# What makes a better minibinder for the Tobe domain protein?

The target is the Tobe domain protein from Sulfurihydrogenibium; the sequence shown may be just one domain of it.

Target sequence: MNRVFGKIIKIDYKDNFSVVEVNTKLGNLFAIVLEAPETAGYLKEMKSVNLMFNPTELLIFKIKDKNLLNMFDCEIIKVEKGKLLSNILLEKDGIKLESLVLTRQVDRYDLKIGDKVFCHIKPASIFFEVV

Starting binder sequence: DRVEAEPLRTVTFVFGKEDLGNPGLPSDIRVQAIYRILRVGNATAAQVTFLFTDAKGKPKATLDGFLNGVDEKTVDDRLKKAAQSVAKLLFN

Co-folded model of the target and the binder:
Amino acid sequence: MNRVFGKIIKIDYKDNFSVVEVNTKLGNLFAIVLEAPETAGYLKEMKSVNLMFNPTELLIFKIKDKNLLNMFDCEIIKVEKGKLLSNILLEKDGIKLESLVLTRQVDRYDLKIGDKVFCHIKPASIFFEVV
Amino acid sequence: DRVEAEPLRTVTFVFGKEDLGNPGLPSDIRVQAIYRILRVGNATAAQVTFLFTDAKGKPKATLDGFLNGVDEKTVDDRLKKAAQSVAKLLFN
């Protein structure tokens, strides 16, 4: 499970649907939260949270897509290659992340230690740990 | 951290014109919420998939999301509020 510390800097919402912008060392990340600020006490500007997301939800790209939110650059620091699935360890500014990918992707795109890549996480794939 | 996941659960809601504030709504919207409670470190979240169908069961949309800080006694009410809020965004 990936865990990224950040601080809520903006909340746009309607009823129990909120789009939360969080400042992190990875950049400003957006998350969807199915709650309202009126009923969820942690949904406040300047509140510290951990962004939680599964390694299966962290995508790796060789090329930056300017049309995607939650895209940031990382470096591959370890590749644990299995028969069908590979675990990729990445790092940015001291933050370590894990991505679980098909081994076919590792082979086809030659994902290896030292590669500078782009990571993406959908806003709907993020949940919160209140700090 | 160890991930602990409870079994999948399902709950269904039905929203009409008044519930969604849409007098022109062609049919009621049925929402099946398929969810699982996850516990990771100090996080407790409901991982949810909403399936939106019309009154005849025709699929209209799906949406994935989370409820954070869940309590088993209140989760169904919070899911209903979330489902209604999403339905207002999609079908209004």

Everything here, structures and changes in binding alike, is a model's prediction, and none of it was measured in a laboratory.

## Round 1: Ala45Pro

The first change replaced Ala45, on the binder's third strand, with proline. It was superior to the starting design by the score, so it became the incumbent. Ala45 had rested against the target's Phe127, and Pro45 did the same, so the listed contacts did not show what improved. One plausible reason is that proline offers a larger nonpolar surface to the aromatic ring than alanine's single methyl group.

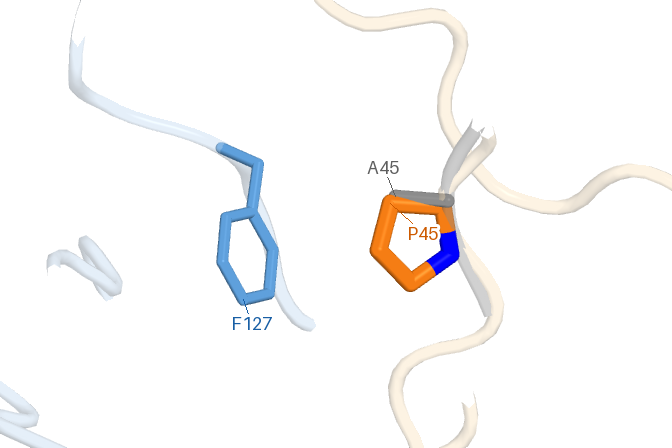
Close-up of Ala45Pro beside the target's Phe127, with the old side chain in gray, the new one in orange and the target in blue. The close-ups each come from a single predicted structure, whose polar contacts are dashed; a bond that most other predictions lack is treated as absent in the text.

## Round 2: Asp76Glu

This change lengthened an acidic side chain on the binder's helix, swapping Asp76 for glutamate. The score put it level with the incumbent, which stayed in place. Neither Asp76 nor Glu76 had a steady contact with the target. The charge was also unchanged, so a neutral result is what one would expect from such a mild swap away from the interface.

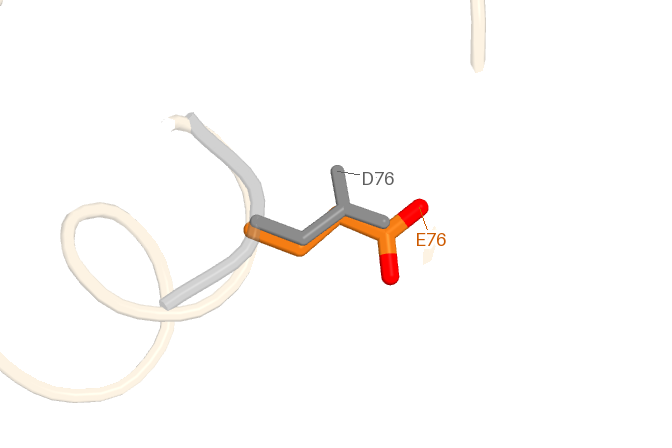
Close-up of Asp76Glu, where no target residue is near enough to be drawn.

## Round 3: Asn42Gly and Gly69Arg

Two binder loop residues changed together: Asn42 became glycine and Gly69 became arginine. The pair scored above the incumbent and was carried forward. Asn42 had made a backbone hydrogen bond to the target's Glu129 and also lain against it; Gly42 kept the hydrogen bond without the side-chain contact. Gly69 had touched nothing steadily, whereas Arg69 reached the target's Tyr42 and Val130. The new contacts at position 69 may have helped, but the round cannot divide the credit between the two changes.

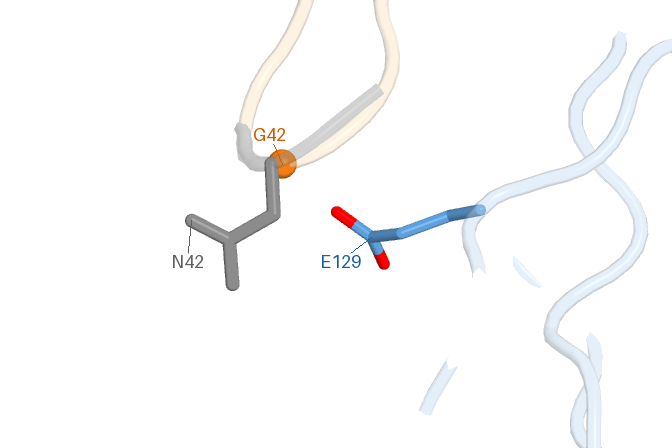
Close-up of Asn42Gly beside the target's Glu129.

## Round 4: Ala43Val

Next, Ala43, in the same binder loop as Gly42, became valine. This scored below the incumbent, so alanine stayed. Both side chains sat against the target's Phe127 and Glu129. With valine, however, two neighboring contacts disappeared: the backbone hydrogen bond from the binder's Gly42 to Glu129, and the packing of the binder's Asn68 against the target's Tyr42. Valine's extra bulk may have disturbed a closely fitted stretch.

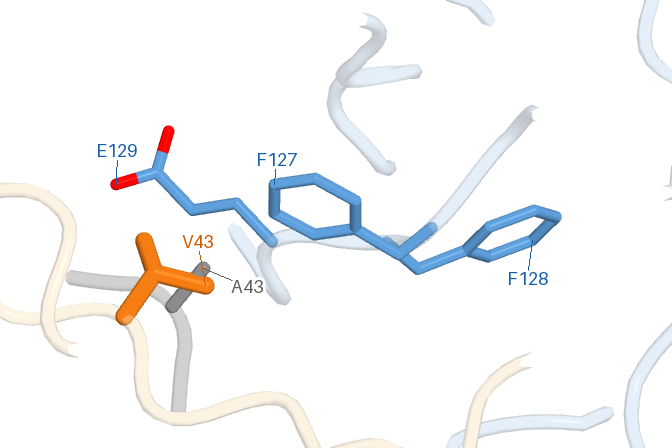
Close-up of Ala43Val near the target's Phe127, Phe128 and Glu129.

## Round 5: Phe66Leu

Here Phe66, on the binder's fourth strand, gave way to leucine. The result was inferior by a large margin, and the incumbent stood. Phe66 had paired backbone to backbone with the target's Leu34 while its ring covered Ser125, Ile126 and Phe127. Leu66 still touched those three residues, but the hydrogen bond to Leu34 was gone, as was the one from the backbone of the binder's Asn68 to the target's Glu35. A new contact between the binder's Ala82 and Leu34 did not make up the difference. Leucine is smaller and has no aromatic ring, which probably made it a poorer cover for this nonpolar patch.

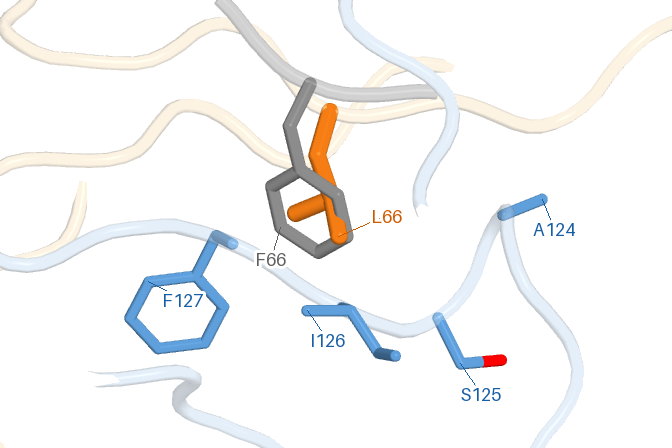
Close-up of Phe66Leu near the target's Ala124, Ser125, Ile126 and Phe127.

## Round 6: Asn68Met

This change put methionine in place of Asn68, also on the fourth strand. It scored below the incumbent and was dropped. Asn68 had been tied to the target in several ways: its backbone bonded to Glu35, its side chain bonded to Tyr42 and to the backbone of Phe128, and it lay against Tyr42 and Phe128. Met68 touched more nonpolar surface, adding Val33 and Phe127, but had none of the hydrogen bonds. Methionine's side chain is a poor replacement for a polar amide, which likely outweighed the extra packing.

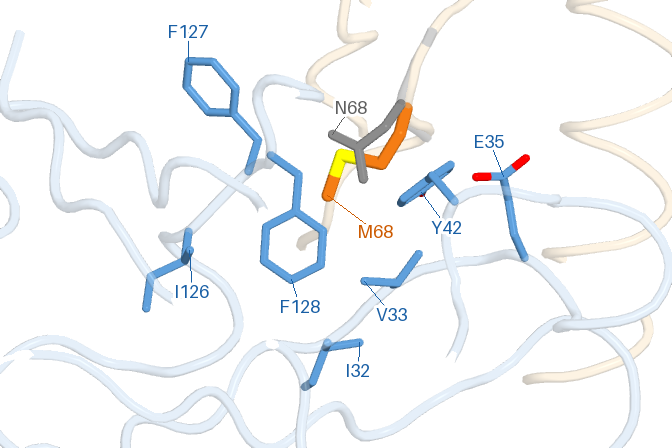
Close-up of Asn68Met, with the target's Val33, Glu35, Tyr42, Phe127 and Phe128 among the residues drawn.

## Round 7: Ala43Lys and Lys81Asn

Two distant binder positions changed at once: Ala43 in the loop became lysine, and Lys81 on the helix became asparagine. Together they scored far below the incumbent, which was kept. Ala43 had rested on the target's Phe127 and Glu129, and Lys81 had lain along Asn16. The model could not place either new side chain reliably. A long, charged lysine seems a poor match for Phe127, even with acidic Glu129 nearby, but the two changes were never separated.

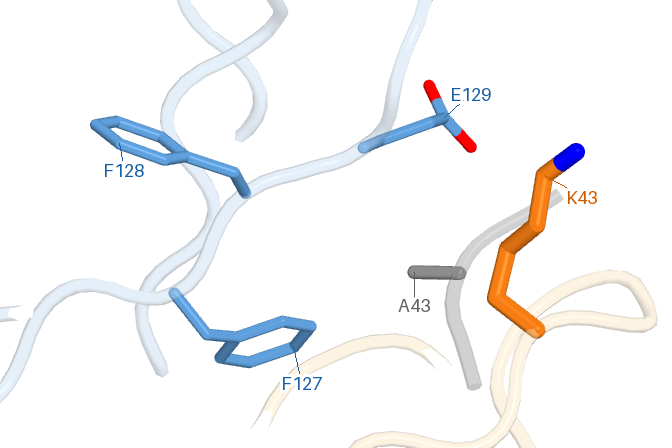
Close-up of Ala43Lys near the target's Phe127, Phe128 and Glu129.

## Round 8: Arg69Phe and Lys81Glu

In this round the binder's Arg69 became phenylalanine and Lys81 became glutamate. The pair was inferior to the incumbent by the score and went no further. Phe69 kept the contacts with the target's Tyr42 and Val130 and added one with Glu129. Glu81, by contrast, only grazed Asn16, where Lys81 had made fuller contact. That lost packing on the helix may be part of the reason, though the blame cannot be assigned to either change.

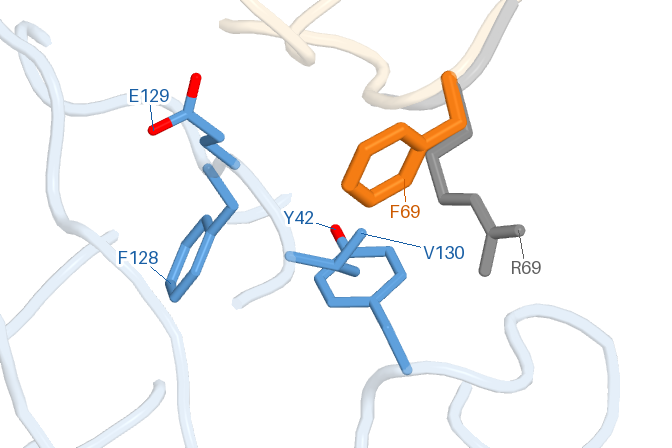
Close-up of Arg69Phe near the target's Tyr42, Phe128, Glu129 and Val130.

## Round 9: Asp1Thr

The binder's first residue, Asp1, was replaced with threonine. The new version scored below the incumbent, so aspartate remained. Asp1 had formed a salt bridge with the target's Arg3; Thr1 lay against Met1 instead, and the binder's Val40 picked up a contact with Phe127. Threonine carries no charge to pair with arginine, and that loss probably mattered more than the added packing.

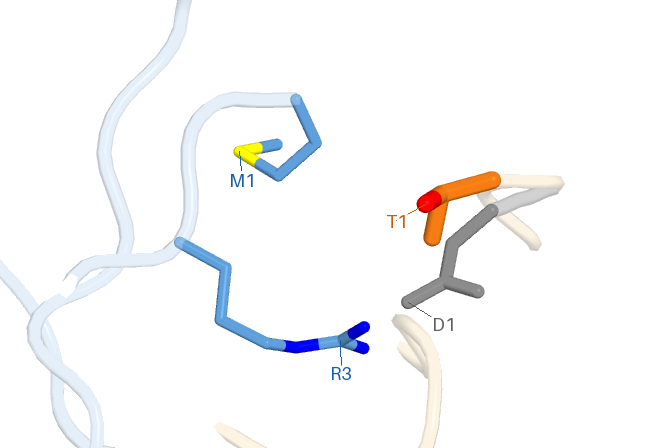
Close-up of Asp1Thr near the target's Met1 and Arg3.

## Round 10: Gly42Ala and Asn68His

Gly42 became alanine while Asn68 became histidine, both on the binder. This combination fell far below the incumbent and was discarded. On paper it lost nothing: Ala42 kept the backbone hydrogen bond to the target's Glu129 and added packing there, while His68 kept every hydrogen bond Asn68 had made and also reached Val33 and Phe127. The contacts therefore do not explain the drop, and the round does not show which change caused it.

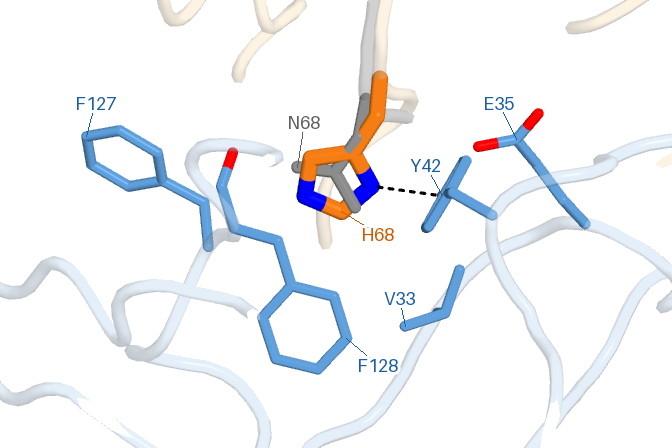
Close-up of Asn68His near the target's Val33, Glu35, Tyr42, Phe127 and Phe128.

## Round 11: Arg78Ser and Ala82Asn

Two residues on the binder's helix changed here, Arg78 to serine and Ala82 to asparagine. The score dropped far below the incumbent's, and neither was kept. Arg78 had held a salt bridge with the target's Glu35, while Ala82 had only lightly touched Asn16 and Leu34. Neither replacement could be positioned with confidence. Serine has no charge with which to answer Glu35, a likely contributor, although Ala82Asn may have done harm too.

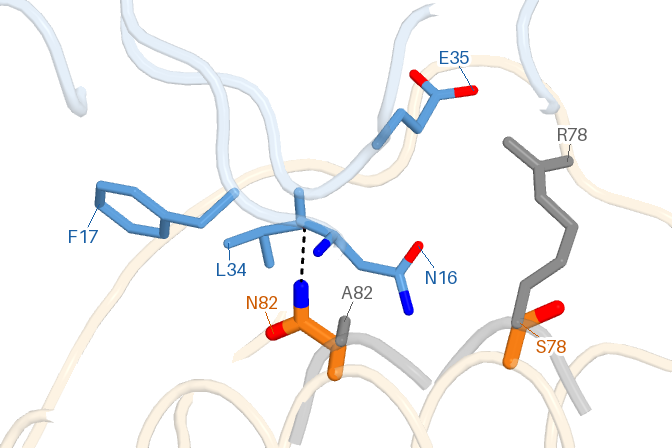
Close-up of Arg78Ser and Ala82Asn near the target's Asn16, Phe17, Leu34 and Glu35.

## Round 12: Val3Ser and Asn68Ala

This time Val3, near the start of the binder, became serine, and Asn68 became alanine. The double change was much inferior by the score, leaving the incumbent in place. Val3 had made only slight contact with the target's Met1, and Ser3 made none that was steady. Ala68 kept some packing on Tyr42 but lost the hydrogen bonds to Glu35, Tyr42 and the backbone of Phe128. Alanine cannot replace the amide's polar contacts, which probably accounts for much of the fall, though Val3Ser was not tested alone.

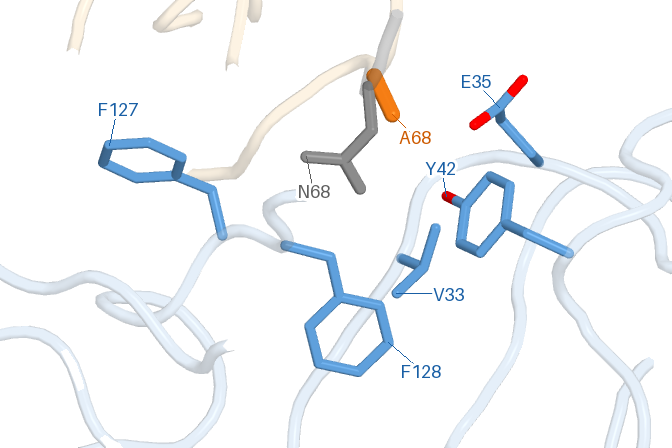
Close-up of Asn68Ala near the target's Val33, Glu35, Tyr42, Phe127 and Phe128.

## Round 13: Arg2Lys and Asp71Glu

Two binder loop residues received close chemical relatives: Arg2 became lysine and Asp71 became glutamate. The score was about the same as before, and the incumbent was retained. None of the four side chains had a steady contact with the target, and both charges were preserved, which fits the lack of any clear effect.

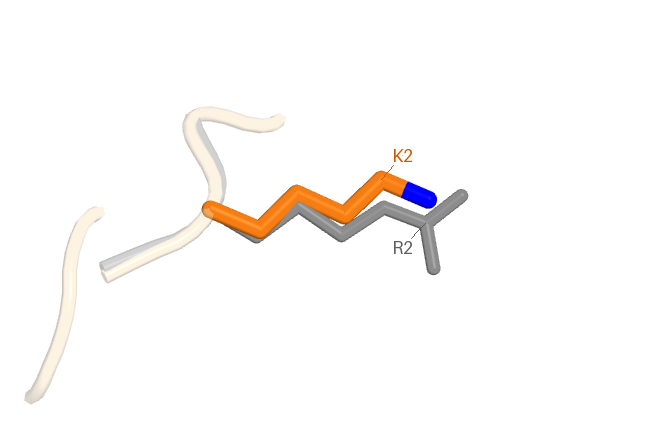
Close-up of Arg2Lys, where no target residue is near enough to be drawn.

## Round 14: Lys88Asn

On the binder's helix, Lys88 was changed to asparagine. This matched the incumbent without clearly passing it, so lysine stayed. Lys88 had formed a salt bridge with the target's Asp15, and Asn88 had no steady contact at all. Losing that bridge at almost no cost suggests that it added little to the predicted binding.

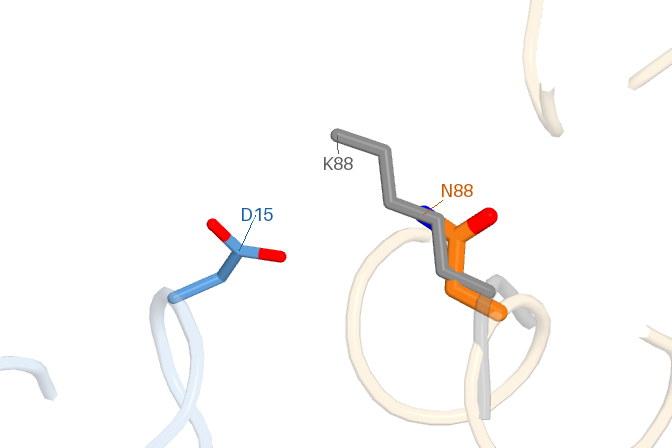
Close-up of Lys88Asn near the target's Asp15.

## Round 15: Phe66Ala and Asn68Met

Both changes fell on the binder's fourth strand, Phe66 to alanine and Asn68 to methionine. The pair scored far below the incumbent and was rejected. Ala66 kept the backbone pairing with the target's Leu34 but lost all contact with Ser125, Ile126 and Phe127. Met68 kept the backbone bond to Glu35 but not the side-chain bonds to Tyr42 and Phe128. The loss of the large aromatic side chain probably weighed heavily here, although Asn68Met had already scored lower by itself.

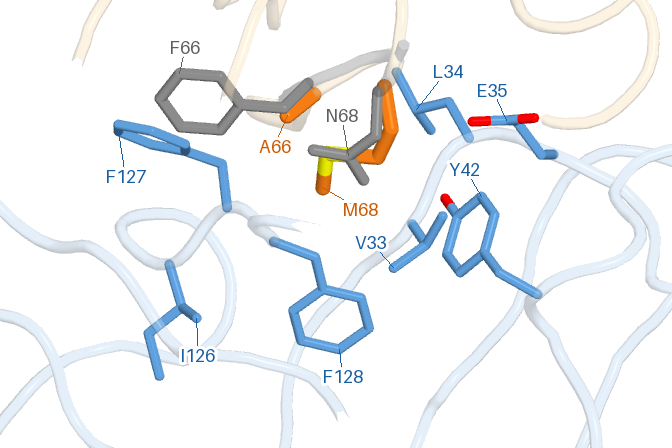
Close-up of Phe66Ala and Asn68Met, with the target's Leu34, Glu35, Tyr42, Phe127 and Phe128 among the residues drawn.

## Round 16: Pro59Glu

Pro59, in a binder loop, became glutamate. It tied with the incumbent by the score and was not adopted. Neither residue had a steady contact with the target. The binder's Val40 did gain a contact with Phe127, but that brought no clear benefit. Even a new charge appears to be tolerated this far from the interface.

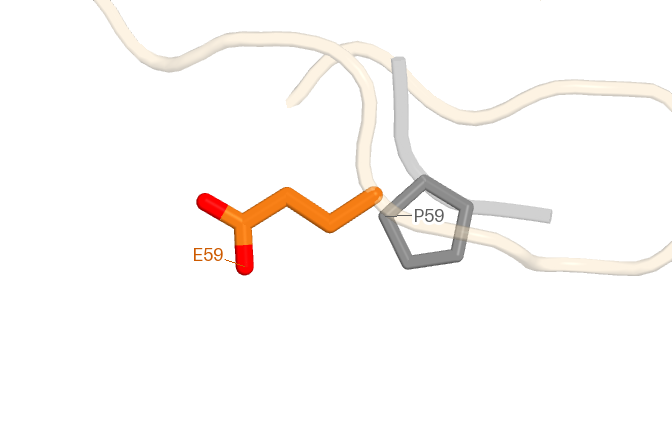
Close-up of Pro59Glu, where no target residue is near enough to be drawn.

## Round 17: Arg69Leu

The binder's loop residue Arg69 was changed to leucine. The two versions scored about equally, so arginine held its place. Both side chains lay against the target's Tyr42 and Val130. This suggests that arginine's charge is not essential here, and that nonpolar contact can serve about as well.

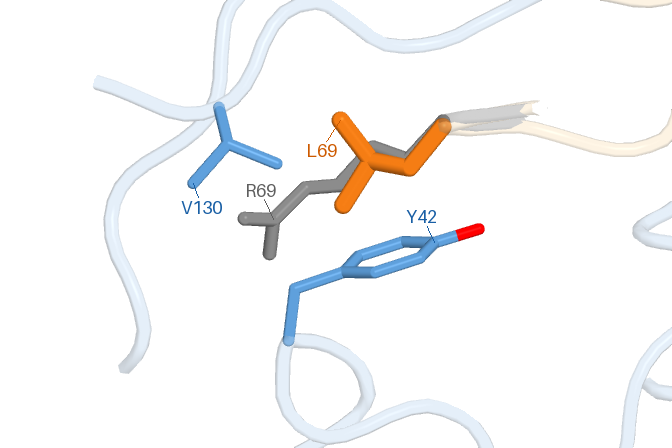
Close-up of Arg69Leu near the target's Tyr42 and Val130.

## Round 18: Lys73Ala and Lys81Ile

Lys73, in a binder loop, became alanine, and Lys81, on the helix, became isoleucine. Together they were superior to the incumbent by the score and replaced it. Position 73 had no steady contact before or after. Ile81 stayed packed against the target's Asn16, as Lys81 had been. Removing two positive charges may have helped, but the contacts do not settle the matter, nor do they separate the two changes.

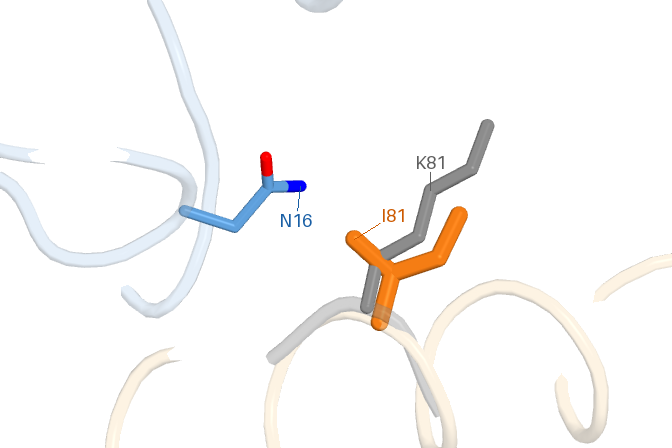
Close-up of Lys81Ile near the target's Asn16.

## The final design

The design from round 18 finished as the overall best and was predicted to be far better than the starting design. It carries Asn42Gly, Ala45Pro, Gly69Arg, Lys73Ala and Lys81Ile.

Final binder sequence: DRVEAEPLRTVTFVFGKEDLGNPGLPSDIRVQAIYRILRVGGATPAQVTFLFTDAKGKPKATLDGFLNRVDEATVDDRLKIAAQSVAKLLFN

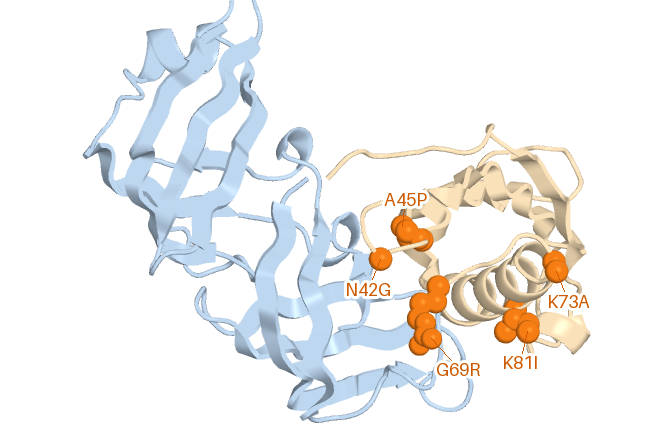
The whole final complex, with the target in pale blue, the binder in pale orange and the side chains that differ from the start shown as orange spheres.

## What this target wants from a binder

The predictions favor building around the binder's fourth strand. Position 66 needs a large aromatic side chain to cover the target's Ser125, Ile126 and Phe127: leucine alone was far worse, and alanine also failed, though alongside another change. Position 68 favors asparagine, whose polar side chain bonds to Tyr42 and the backbone of Phe128. Methionine alone scored lower there, and the alanine and histidine versions, each paired with a second change, did much worse. Histidine kept the contacts, so matching them is not a guarantee.

In the loop before the third strand, position 43 should stay small: valine scored lower, and lysine was part of a much worse pair. Proline suits position 45, against Phe127. Glycine at 42 arrived in a successful pair, and alanine there was part of a failed one, so the case for glycine is suggestive only.

Charge needs selective treatment. Asp1, opposite the target's Arg3, is worth keeping. Arg78, opposite Glu35, probably is too, although it was tested only alongside Ala82Asn. Lys88, opposite Asp15, looks dispensable. At position 81, isoleucine against Asn16 was part of a winning pair, while asparagine and glutamate belonged to losing ones. Position 69 accepts arginine or leucine about equally.

Mild swaps at positions without steady target contact, such as 2, 59, 71 and 76, changed little. The main things to avoid are shrinking Phe66, removing the polar side chain at 68, and crowding or charging position 43.